Designing an antibody against a bacterial transcriptional activator domain

This site asks a binder to handle opposite charges and greasy surfaces within one small area. A loop carrying two aspartates and two prolines runs beside helices that display arginines, glutamates and hydrophobic side chains. The target is a bacterial transcriptional activator domain-containing protein from Actinomycetes, and the binder is an antibody Fv with chains VH and VL. Nothing here is measured: every structure and every outcome is a computed prediction.

The target sequence: MRHLAMSYARSGRTGDAEALFVRLLMLDPYDERVHRSRVRTLLRAGRHGEARRAFARWAHAMAEIDAPVPDAEMLPARALPPPL

The starting design: VH: EVQLVESGPALVKPTQTLTLTCSFSGFSLSTTDFIVSWIRQPPGKALEWLALISFVKPPKYITYSSSLKTRLTISKDTSKSQVVLTMTNMDPVDTATYYCARSPPGSRRDGRALDLWGRGTLVTVSS VL: QPVLTQPPSASGTPGQRVTISCSGSSSNIGSYIVSWYQQVPGTAPKLLIYGNSKRPSGVPDRFSGSKSATSASLAISGLQSEDEADYYCAAYDSSLEEWLVFGGGTKLTVL

The predicted pose of the binder on its target:
């Protein structure tokens, strides 16, 4: 399923890829490979607001299991919260 | 003052099981979320991470080096302020200085940086 | 296998600026925070840089860290003889699922 989602992502079928990523995360909410692929797919598609929210879910899931939390610096400035 | 001290045998024969103890003082195992790791360094070589145990959450927060996981067990004894590492089937290539180290609260966002290290204990595996 | 690659050695004279590189991949430096450790010969490592670029209390501001893409860099300005040590980068690697992968280390010699 993840390989099919990646195939959709590479072909620009972002909506189809997203649907599969969501299903994969319903099966395993802590699958870091799926979280990372989802964020990268949204970033590649220019969907920065969605990428920021997906990144937050990834970071939260990793924190729940005491796993390394991804670095927000992997996001472009457009996907980060505005500075205060 | 916060300190970590490694203890264990200086000499181990091949095939024996190594048991190392990390003792700490100056912080509580029951009231602070932190992580204890074991790291080793063969003479003249690079650092190698072995295992960690978290003091906040249930057993899912124990992880091991993927290449050594079948030989490693990490546990804690909060009543003694100790973490114990056990490594089975020792071989001469396991000769190294073994360190314990701590990641402080909030270290999850810092890539689990090891801000406090013990002095290390040299373990020689010789037939 | 993705490994953090450092030059095995570096050198400089007192007062100079030196940089030590750490090359990784998207599974480690590209996605996760980098830390740096200094190890003076015969001693335990100590934390030098955390959170990519932050210094712990007691580390002089002549030590600085940065990262870009899948590489990290440690810079030492105003080089001093006491800076002669081994330097290690470290990060999580998601493909190996290794909590902390260390680079091979760089031996810095102060000439």
């Amino acid at each position: 399923m993840r390989h099919l989602a990646m195939s959709y992502a590479r072909s620009g079928r972002t909506g189809d890829a997203e649907a599969l990523f969501v299903r994969l995360l319903m099966l395993d909410p802590y699958d870091e490979r799926v979280h990372r692929s989802r964020v990268r797919t949204l970033l590649r598609a220019g969907r920065h607001g969605e990428a920021r929210r997906a990144f937050a879910r990834w970071a939260h899931a990793m924190a729940e299991i005491d796993a390394p939390v991804p670095d927000a610096e992997m996001l472009p400035a457009r996907a980060l919260p505005p500075p205060l | 003052e916060v300190q970590l001290v490694e203890s264990g045998p200086a000499l181990v024969k091949p095939t024996q099981t190594l048991t190392l103890t990390c003792s700490f003082s100056g912080f509580s195992l029951s009231t602070t979320d932190f992580i204890v790791s074991w790291i080793r360094q063969p003479p003249g070589k690079a650092l190698e991470w072995l295992a960690l145990i978290s003091f906040v959450k249930p057993p899912k927060y124990i992880t091991y080096s993927s290449s050594l996981k079948t030989r490693l067990t990490i546990s804690k004894d909060t009543s003694k302020s100790q973490v114990v590492l056990t490594m089975t089937n020792m071989d001469p290539v396991d000769t190294a200085t073994y360190y314990c180290a701590r990641s402080p609260p909030g270290s999850r966002r810092d890539g689990r940086a090891l801000d406090l290290w013990g002095r290390g204990t040299l373990v020689t595996v010789s037939s | 296998q993705p490994v953090l690659t450092q030059p095995p050695s570096a050198s400089g004279t007192p007062g100079q600026r030196v940089t030590i590189s750490c090359s990784g991949s998207s599974s480690n430096i590209g996605s996760y925070i980098v830390s740096w450790y200094q190890q003076v010969p015969g001693t335990a490592p100590k934390l030098l840089i955390y959170g990519n670029s932050k210094r712990p209390s007691g580390v002089p501001d002549r030590f600085s860290g940065s990262k870009s893409a899948t590489s990290a860099s440690l810079a030492i300005s105003g080089l001093q003889s006491e800076d002669e040590a081994d330097y290690y980068c470290a990060a999580y690697d998601s493909s190996l699922e290794e909590w902390l992968v260390f680079g091979g280390g760089t031996k810095l010699t102060v000439l």

Residues are numbered sequentially along each chain, without an antibody numbering scheme. At the start, VH gathers around target D66, while VL covers the target loop from P68 to D71. Each trial makes one or more replacements in the template, meaning the best design so far.

Would VL Y32T make the binder better? Result: Probably not; it looks far worse. In the template, this CDR-L1 tyrosine hydrogen-bonds to target E32 and lies against P68, V69 and P70. The variant has no reliable modelled pose. Threonine keeps a hydroxyl but is presumably too short to reach the glutamate or cover the loop.

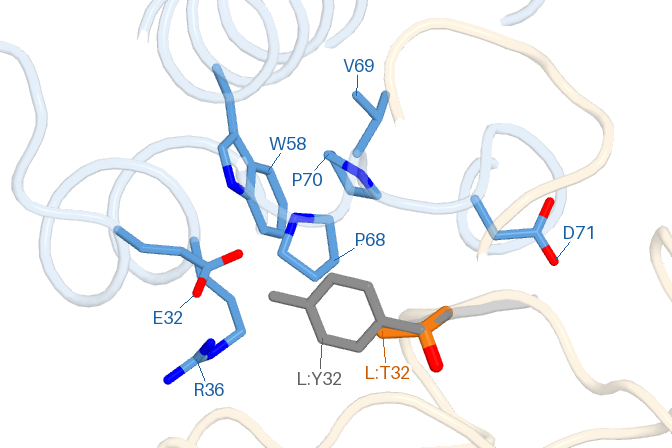
VL Y32T laid onto the template's pose near target E32, P68, V69 and P70, with the old side chain gray, the new one orange and target residues blue. The close-ups each come from a single predicted structure, whose polar contacts are dashed; the text counts only contacts that most of the models share.

How does VL Y92K bind compared with the template? Result: It is predicted to bind far more weakly. The CDR-L3 tyrosine rests against target P68, and with lysine no convincing complex emerges. A proline ring offers nothing to a charged group, which may explain the loss.

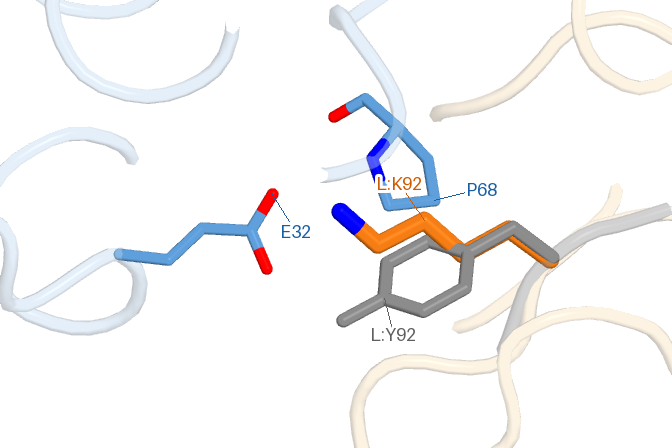
VL Y92K laid onto the template's pose beside target E32 and P68.

What do VH I35M, VH K57L, VL G30V and VL Y92S together do to affinity? Result: They leave predicted affinity about where it was, and none is kept. VH M35 and VL V30 turn glancing contacts with target D66 and M74, respectively, into packing, while VH position 57 stays off the target. VL S92 still meets P68, so a ring there is dispensable, at least in this company. VL S31 gains a hydrogen bond to target R36, but VH R112 loses its salt bridge to D66. Gains and losses may cancel.

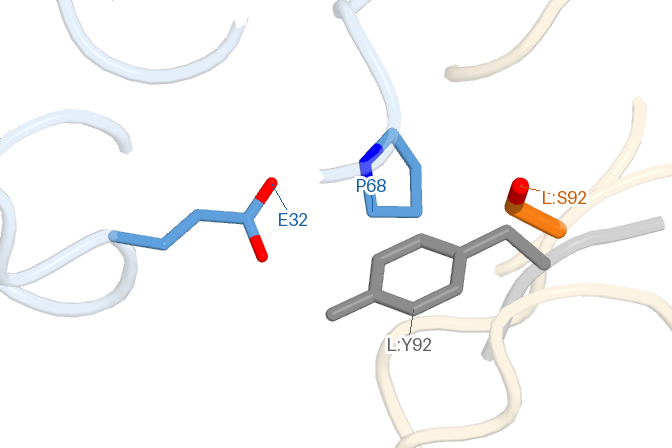
VL Y92S beside target E32 and P68.

Does VH R108G retain less affinity than the template? Result: No, it is predicted to hold more, and it becomes the template. This CDR-H3 arginine forms a salt bridge with target D66. Glycine instead uses its backbone to hydrogen-bond to D66 and to the backbone of V69. VH S107 adds a backbone bond to D66, although VH S54 loses its bond there. Removing the side chain seems to let the two loops fit more closely.

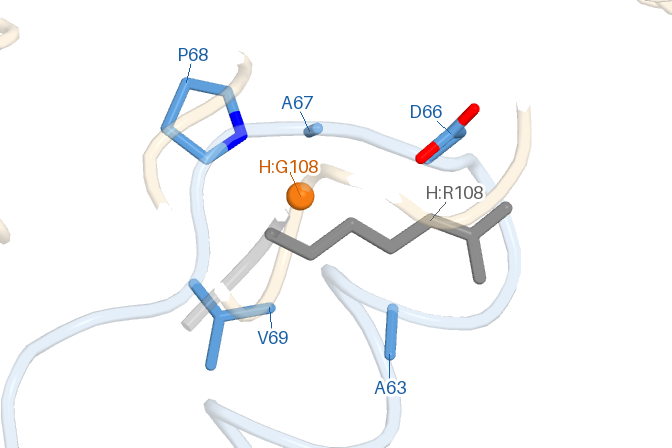
VH R108G beside target D66, A67, P68 and V69.

Does VL Y92R leave binding unchanged? Result: No, predicted binding drops sharply. Tyrosine's contact with target P68 gives way to a complex that cannot be placed with confidence. With lysine also failing and serine tolerated, a long, positive side chain looks like the problem.

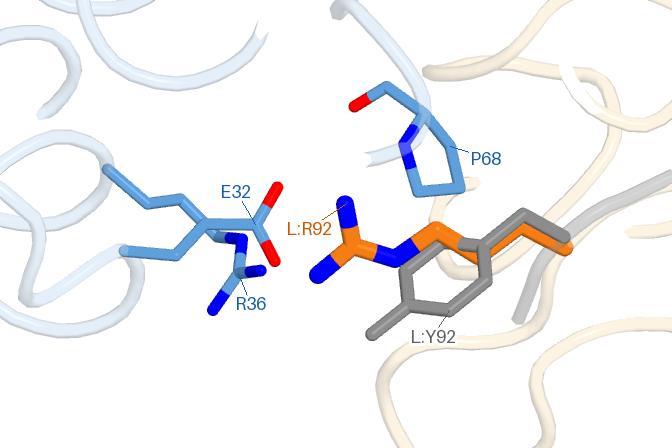
VL Y92R laid onto the template's pose near target E32, R36 and P68.

Is VL G30Y harmful or helpful? Result: Neither, by prediction, so the template stays. Glycine in CDR-L1 only grazes target M74, whereas tyrosine packs against it and hydrogen-bonds to its backbone. There is evidently room for a ring, but the contacts do not explain why it brings no gain.

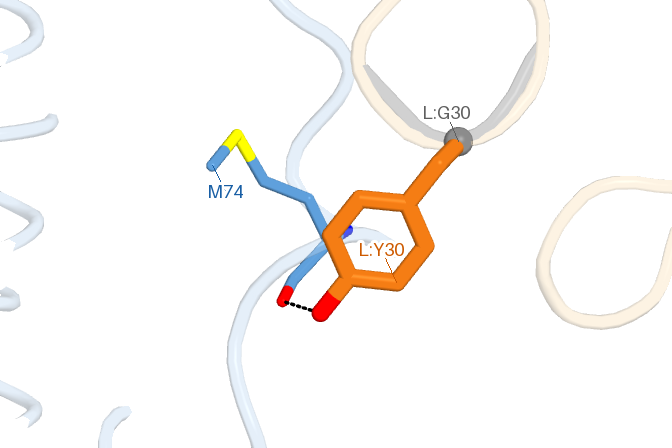
VL G30Y beside target M74.

Would VH G108S make the binder better? Result: Probably not; it looks worse. Serine hydrogen-bonds to target D66, but the backbone pairing with V69 disappears, as do the backbone bonds from VH G106 and S107 to D66. Glycine now beats both arginine and serine, suggesting that even a small side chain disturbs this loop's shape.

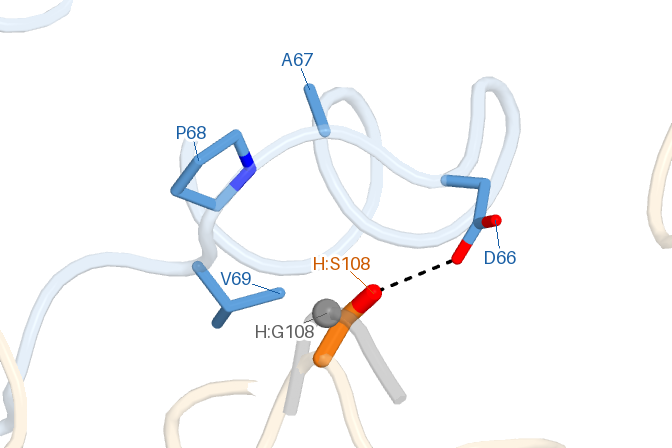
VH G108S beside target D66, A67, P68 and V69.

How does VL Y32F bind compared with the template? Result: It is predicted to bind more weakly. Phenylalanine keeps contact with target V69 and P70 and adds W58 and P68, but cannot hydrogen-bond to E32. Elsewhere, VL K67 packs against target D71 and VL S94 bonds to R36, while VH R112 leaves P68. The extra contacts apparently cannot make up for the missing hydroxyl.

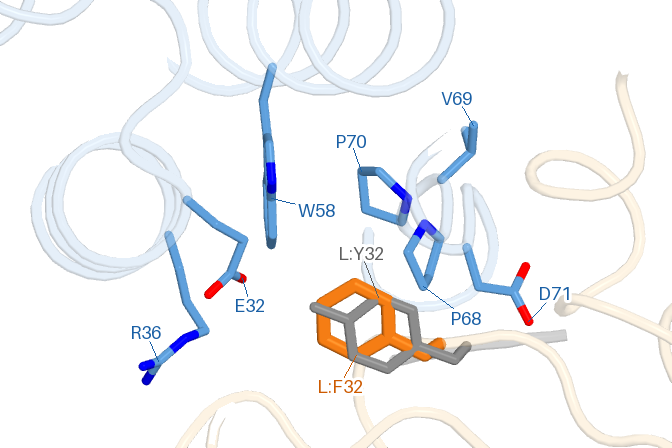
VL Y32F among target E32, W58, P68, V69 and P70.

What do VH F55S, VL G30W, VL S31E and VL I33A together do to affinity? Result: They raise predicted affinity, and all four enter the template. VL E31 keeps serine's backbone bond with target D71, adds salt bridges to R36 and R40, and packs against R36, W58 and M74. VL W30 covers target R40 and M74, where glycine offered almost nothing. VL A33 largely withdraws from D71, and VH position 55 has no lasting contact either way.

Around them, VL S26, N52 and S94 gain hydrogen bonds to target R40, E73 and R36, respectively, while VH residues 106 to 108 lose backbone bonds to D66. A glutamate between two arginines is an attractive explanation, but no single replacement can claim the gain.

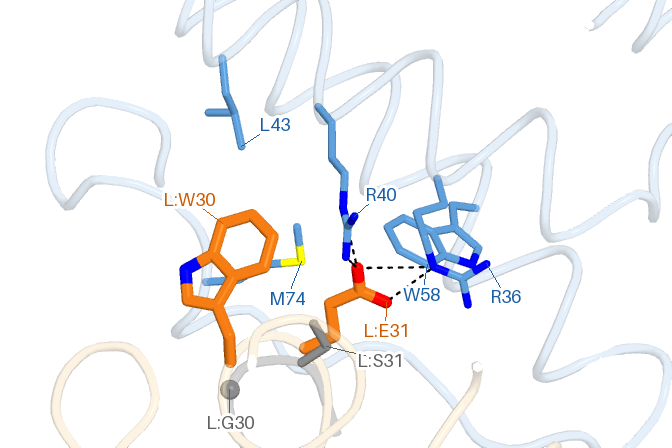
VL S31E and G30W beside target R36, R40, L43, W58 and M74.

Does the variant with VH R112A, VL S26G, VL N52Y and VL S94G retain less affinity than the template? Result: Yes, it is predicted to retain far less. In the template, VH R112 holds target D66 through a salt bridge, packing and a bond to its backbone. VL S26 bonds through its backbone to target R40, VL N52 bonds to D71 and E73, and VL S94 bonds to R36. The variant has no dependable pose, and the blame cannot be divided among the four.

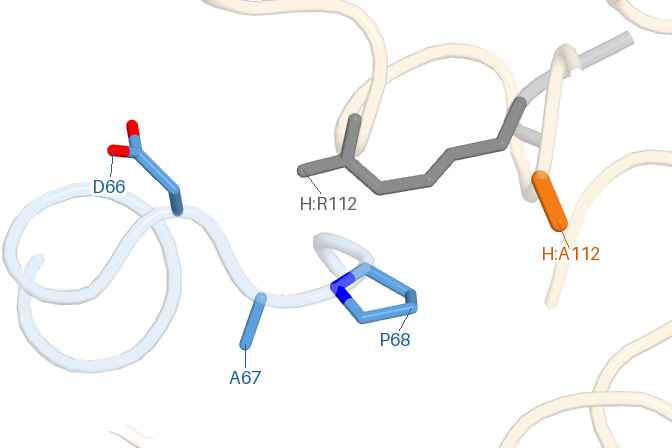
VH R112A near target D66, A67 and P68.

Does VL Y32L leave binding unchanged? Result: No, predicted binding falls steeply. The template's tyrosine now hydrogen-bonds to both target E32 and R36 while covering P68 to P70. Leucine yields no trustworthy pose, suggesting that hydrophobic bulk cannot replace a flat ring with a polar tip.

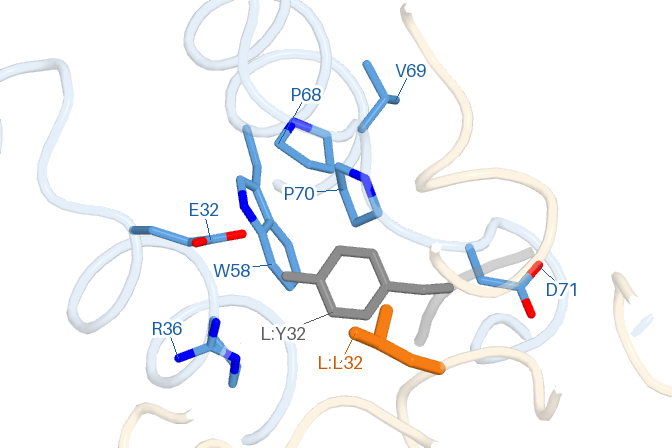
VL Y32L near target E32, R36, P68, V69 and P70.

Is VH R112I harmful or helpful? Result: Very harmful, by prediction. Isoleucine loses all of this CDR-H3 arginine's hold on target D66, and VH R109 also comes away from V69. Made alone, this replacement shows that the position matters, probably because an exposed aspartate and its backbone call for a long hydrogen-bond donor.

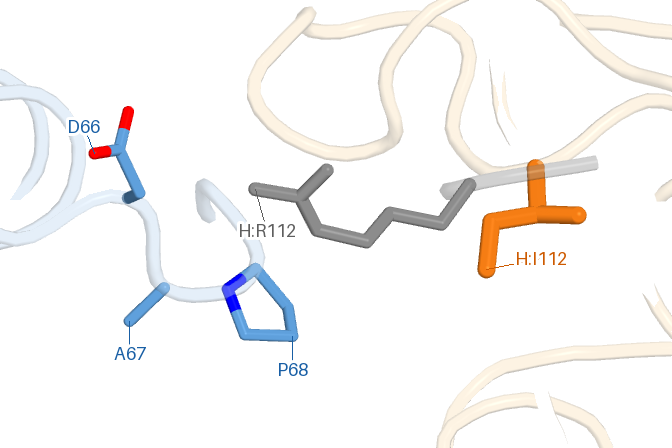
VH R112I near target D66, A67 and P68.

Would VL E31R make the binder better? Result: Probably not; it looks far worse. Glutamate pairs with target R36 and R40, and with arginine in its place the model finds no settled complex. Repulsion among three positive side chains is the likely cause.

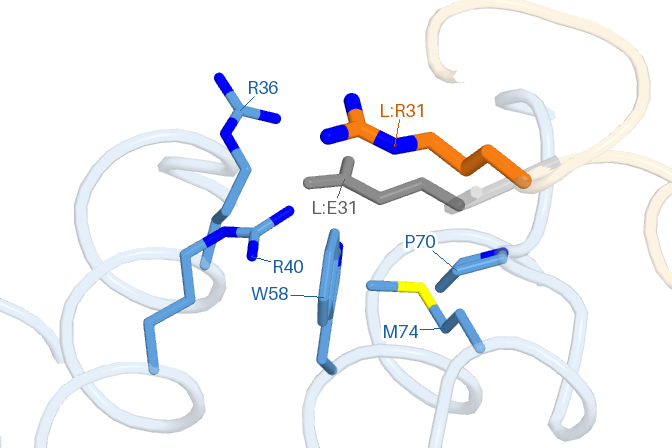
VL E31R near target R36, R40, W58 and M74.

How does VH D33S bind compared with the template? Result: It is predicted to bind more tightly, and it becomes the template. Neither residue at this CDR-H1 position makes lasting contact with the target. VH G106 regains its backbone bond to target D66 and VH R112 packs against A67 and P68, while VL W30 loses R40 and VL S94 loses its bond to R36. The effect seems indirect, perhaps from reshaping the VH loops or removing negative charge from a chain that faces an acidic loop.

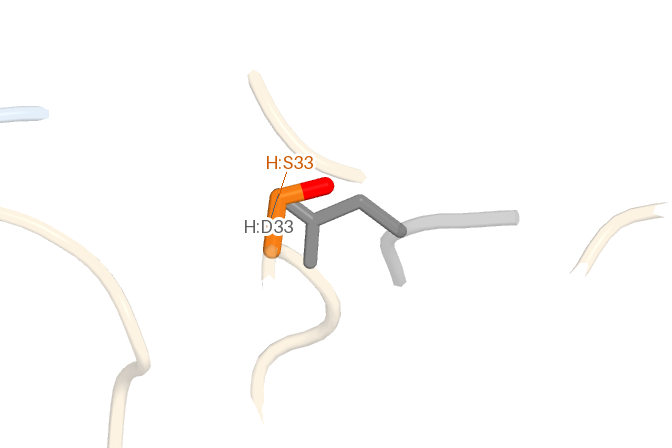
VH D33S, with no target residue close enough to draw.

What does VH P104L do to affinity? Result: It leaves predicted affinity essentially alone and is not kept. Neither proline nor leucine at this CDR-H3 position engages the target, which fits the lack of effect.

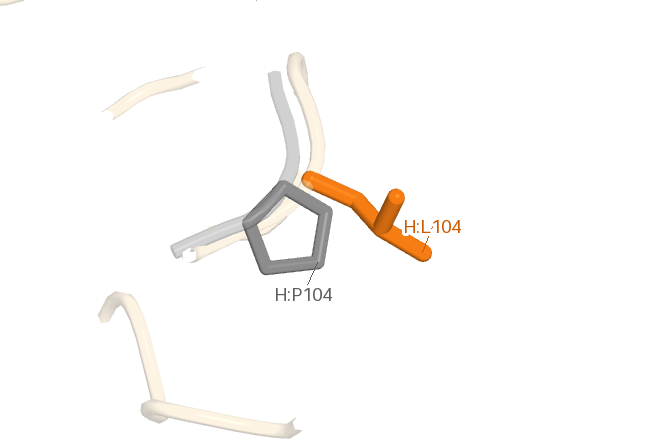
VH P104L, with no target residue near enough to show.

Does VL Y32W retain less affinity than the template? Result: Yes, it is predicted to retain less. Tryptophan still covers target P68 to P70 and adds W58, but loses the hydrogen bonds to E32 and R36. New packing by VL W30 on target R40 and VL S94 on R36 does not compensate. As with phenylalanine, a ring seems to preserve the pose while falling short of tyrosine.

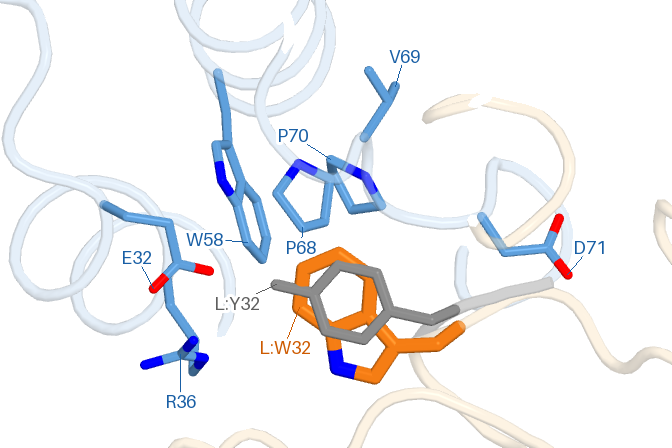
VL Y32W among target E32, R36, W58, P68, V69 and P70.

The best design overall carries VH D33S, F55S and R108G with VL G30W, S31E and I33A. It is predicted to bind far better than the start, and its interface is modelled with confidence.

The final design: VH: EVQLVESGPALVKPTQTLTLTCSFSGFSLSTTSFIVSWIRQPPGKALEWLALISSVKPPKYITYSSSLKTRLTISKDTSKSQVVLTMTNMDPVDTATYYCARSPPGSGRDGRALDLWGRGTLVTVSS VL: QPVLTQPPSASGTPGQRVTISCSGSSSNIWEYAVSWYQQVPGTAPKLLIYGNSKRPSGVPDRFSGSKSATSASLAISGLQSEDEADYYCAAYDSSLEEWLVFGGGTKLTVL

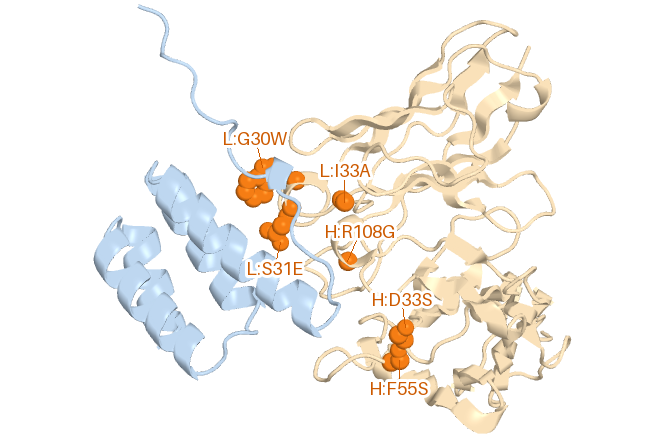
The whole final complex, with the target pale blue, the binder pale orange and side chains that differ from the start as orange spheres.

The predictions favor a binder that follows the target loop from D66 to D71 while pairing with the helix arginines beside it. On VH, they favor arginine at 112, bonding to the backbone of target D66 and lying against A67 and P68. They favor glycine at 108, where the backbone meets target V69, and serine over aspartate at 33.

On VL, they favor tyrosine at 32, with its ring over target P68 to P70 and its hydroxyl toward E32 and R36. Glutamate at 31 suits target R36 and R40. Tryptophan at 30 covers target L43 and M74, though its benefit is never isolated. VL Y92 and W99 rest against target P68, and VL N52 and K67 give target D71 polar partners. The things to avoid are positive charge at VL 31 or 92, a side chain at VH 108, and the loss of either VH R112 or the ring and hydroxyl of VL Y32.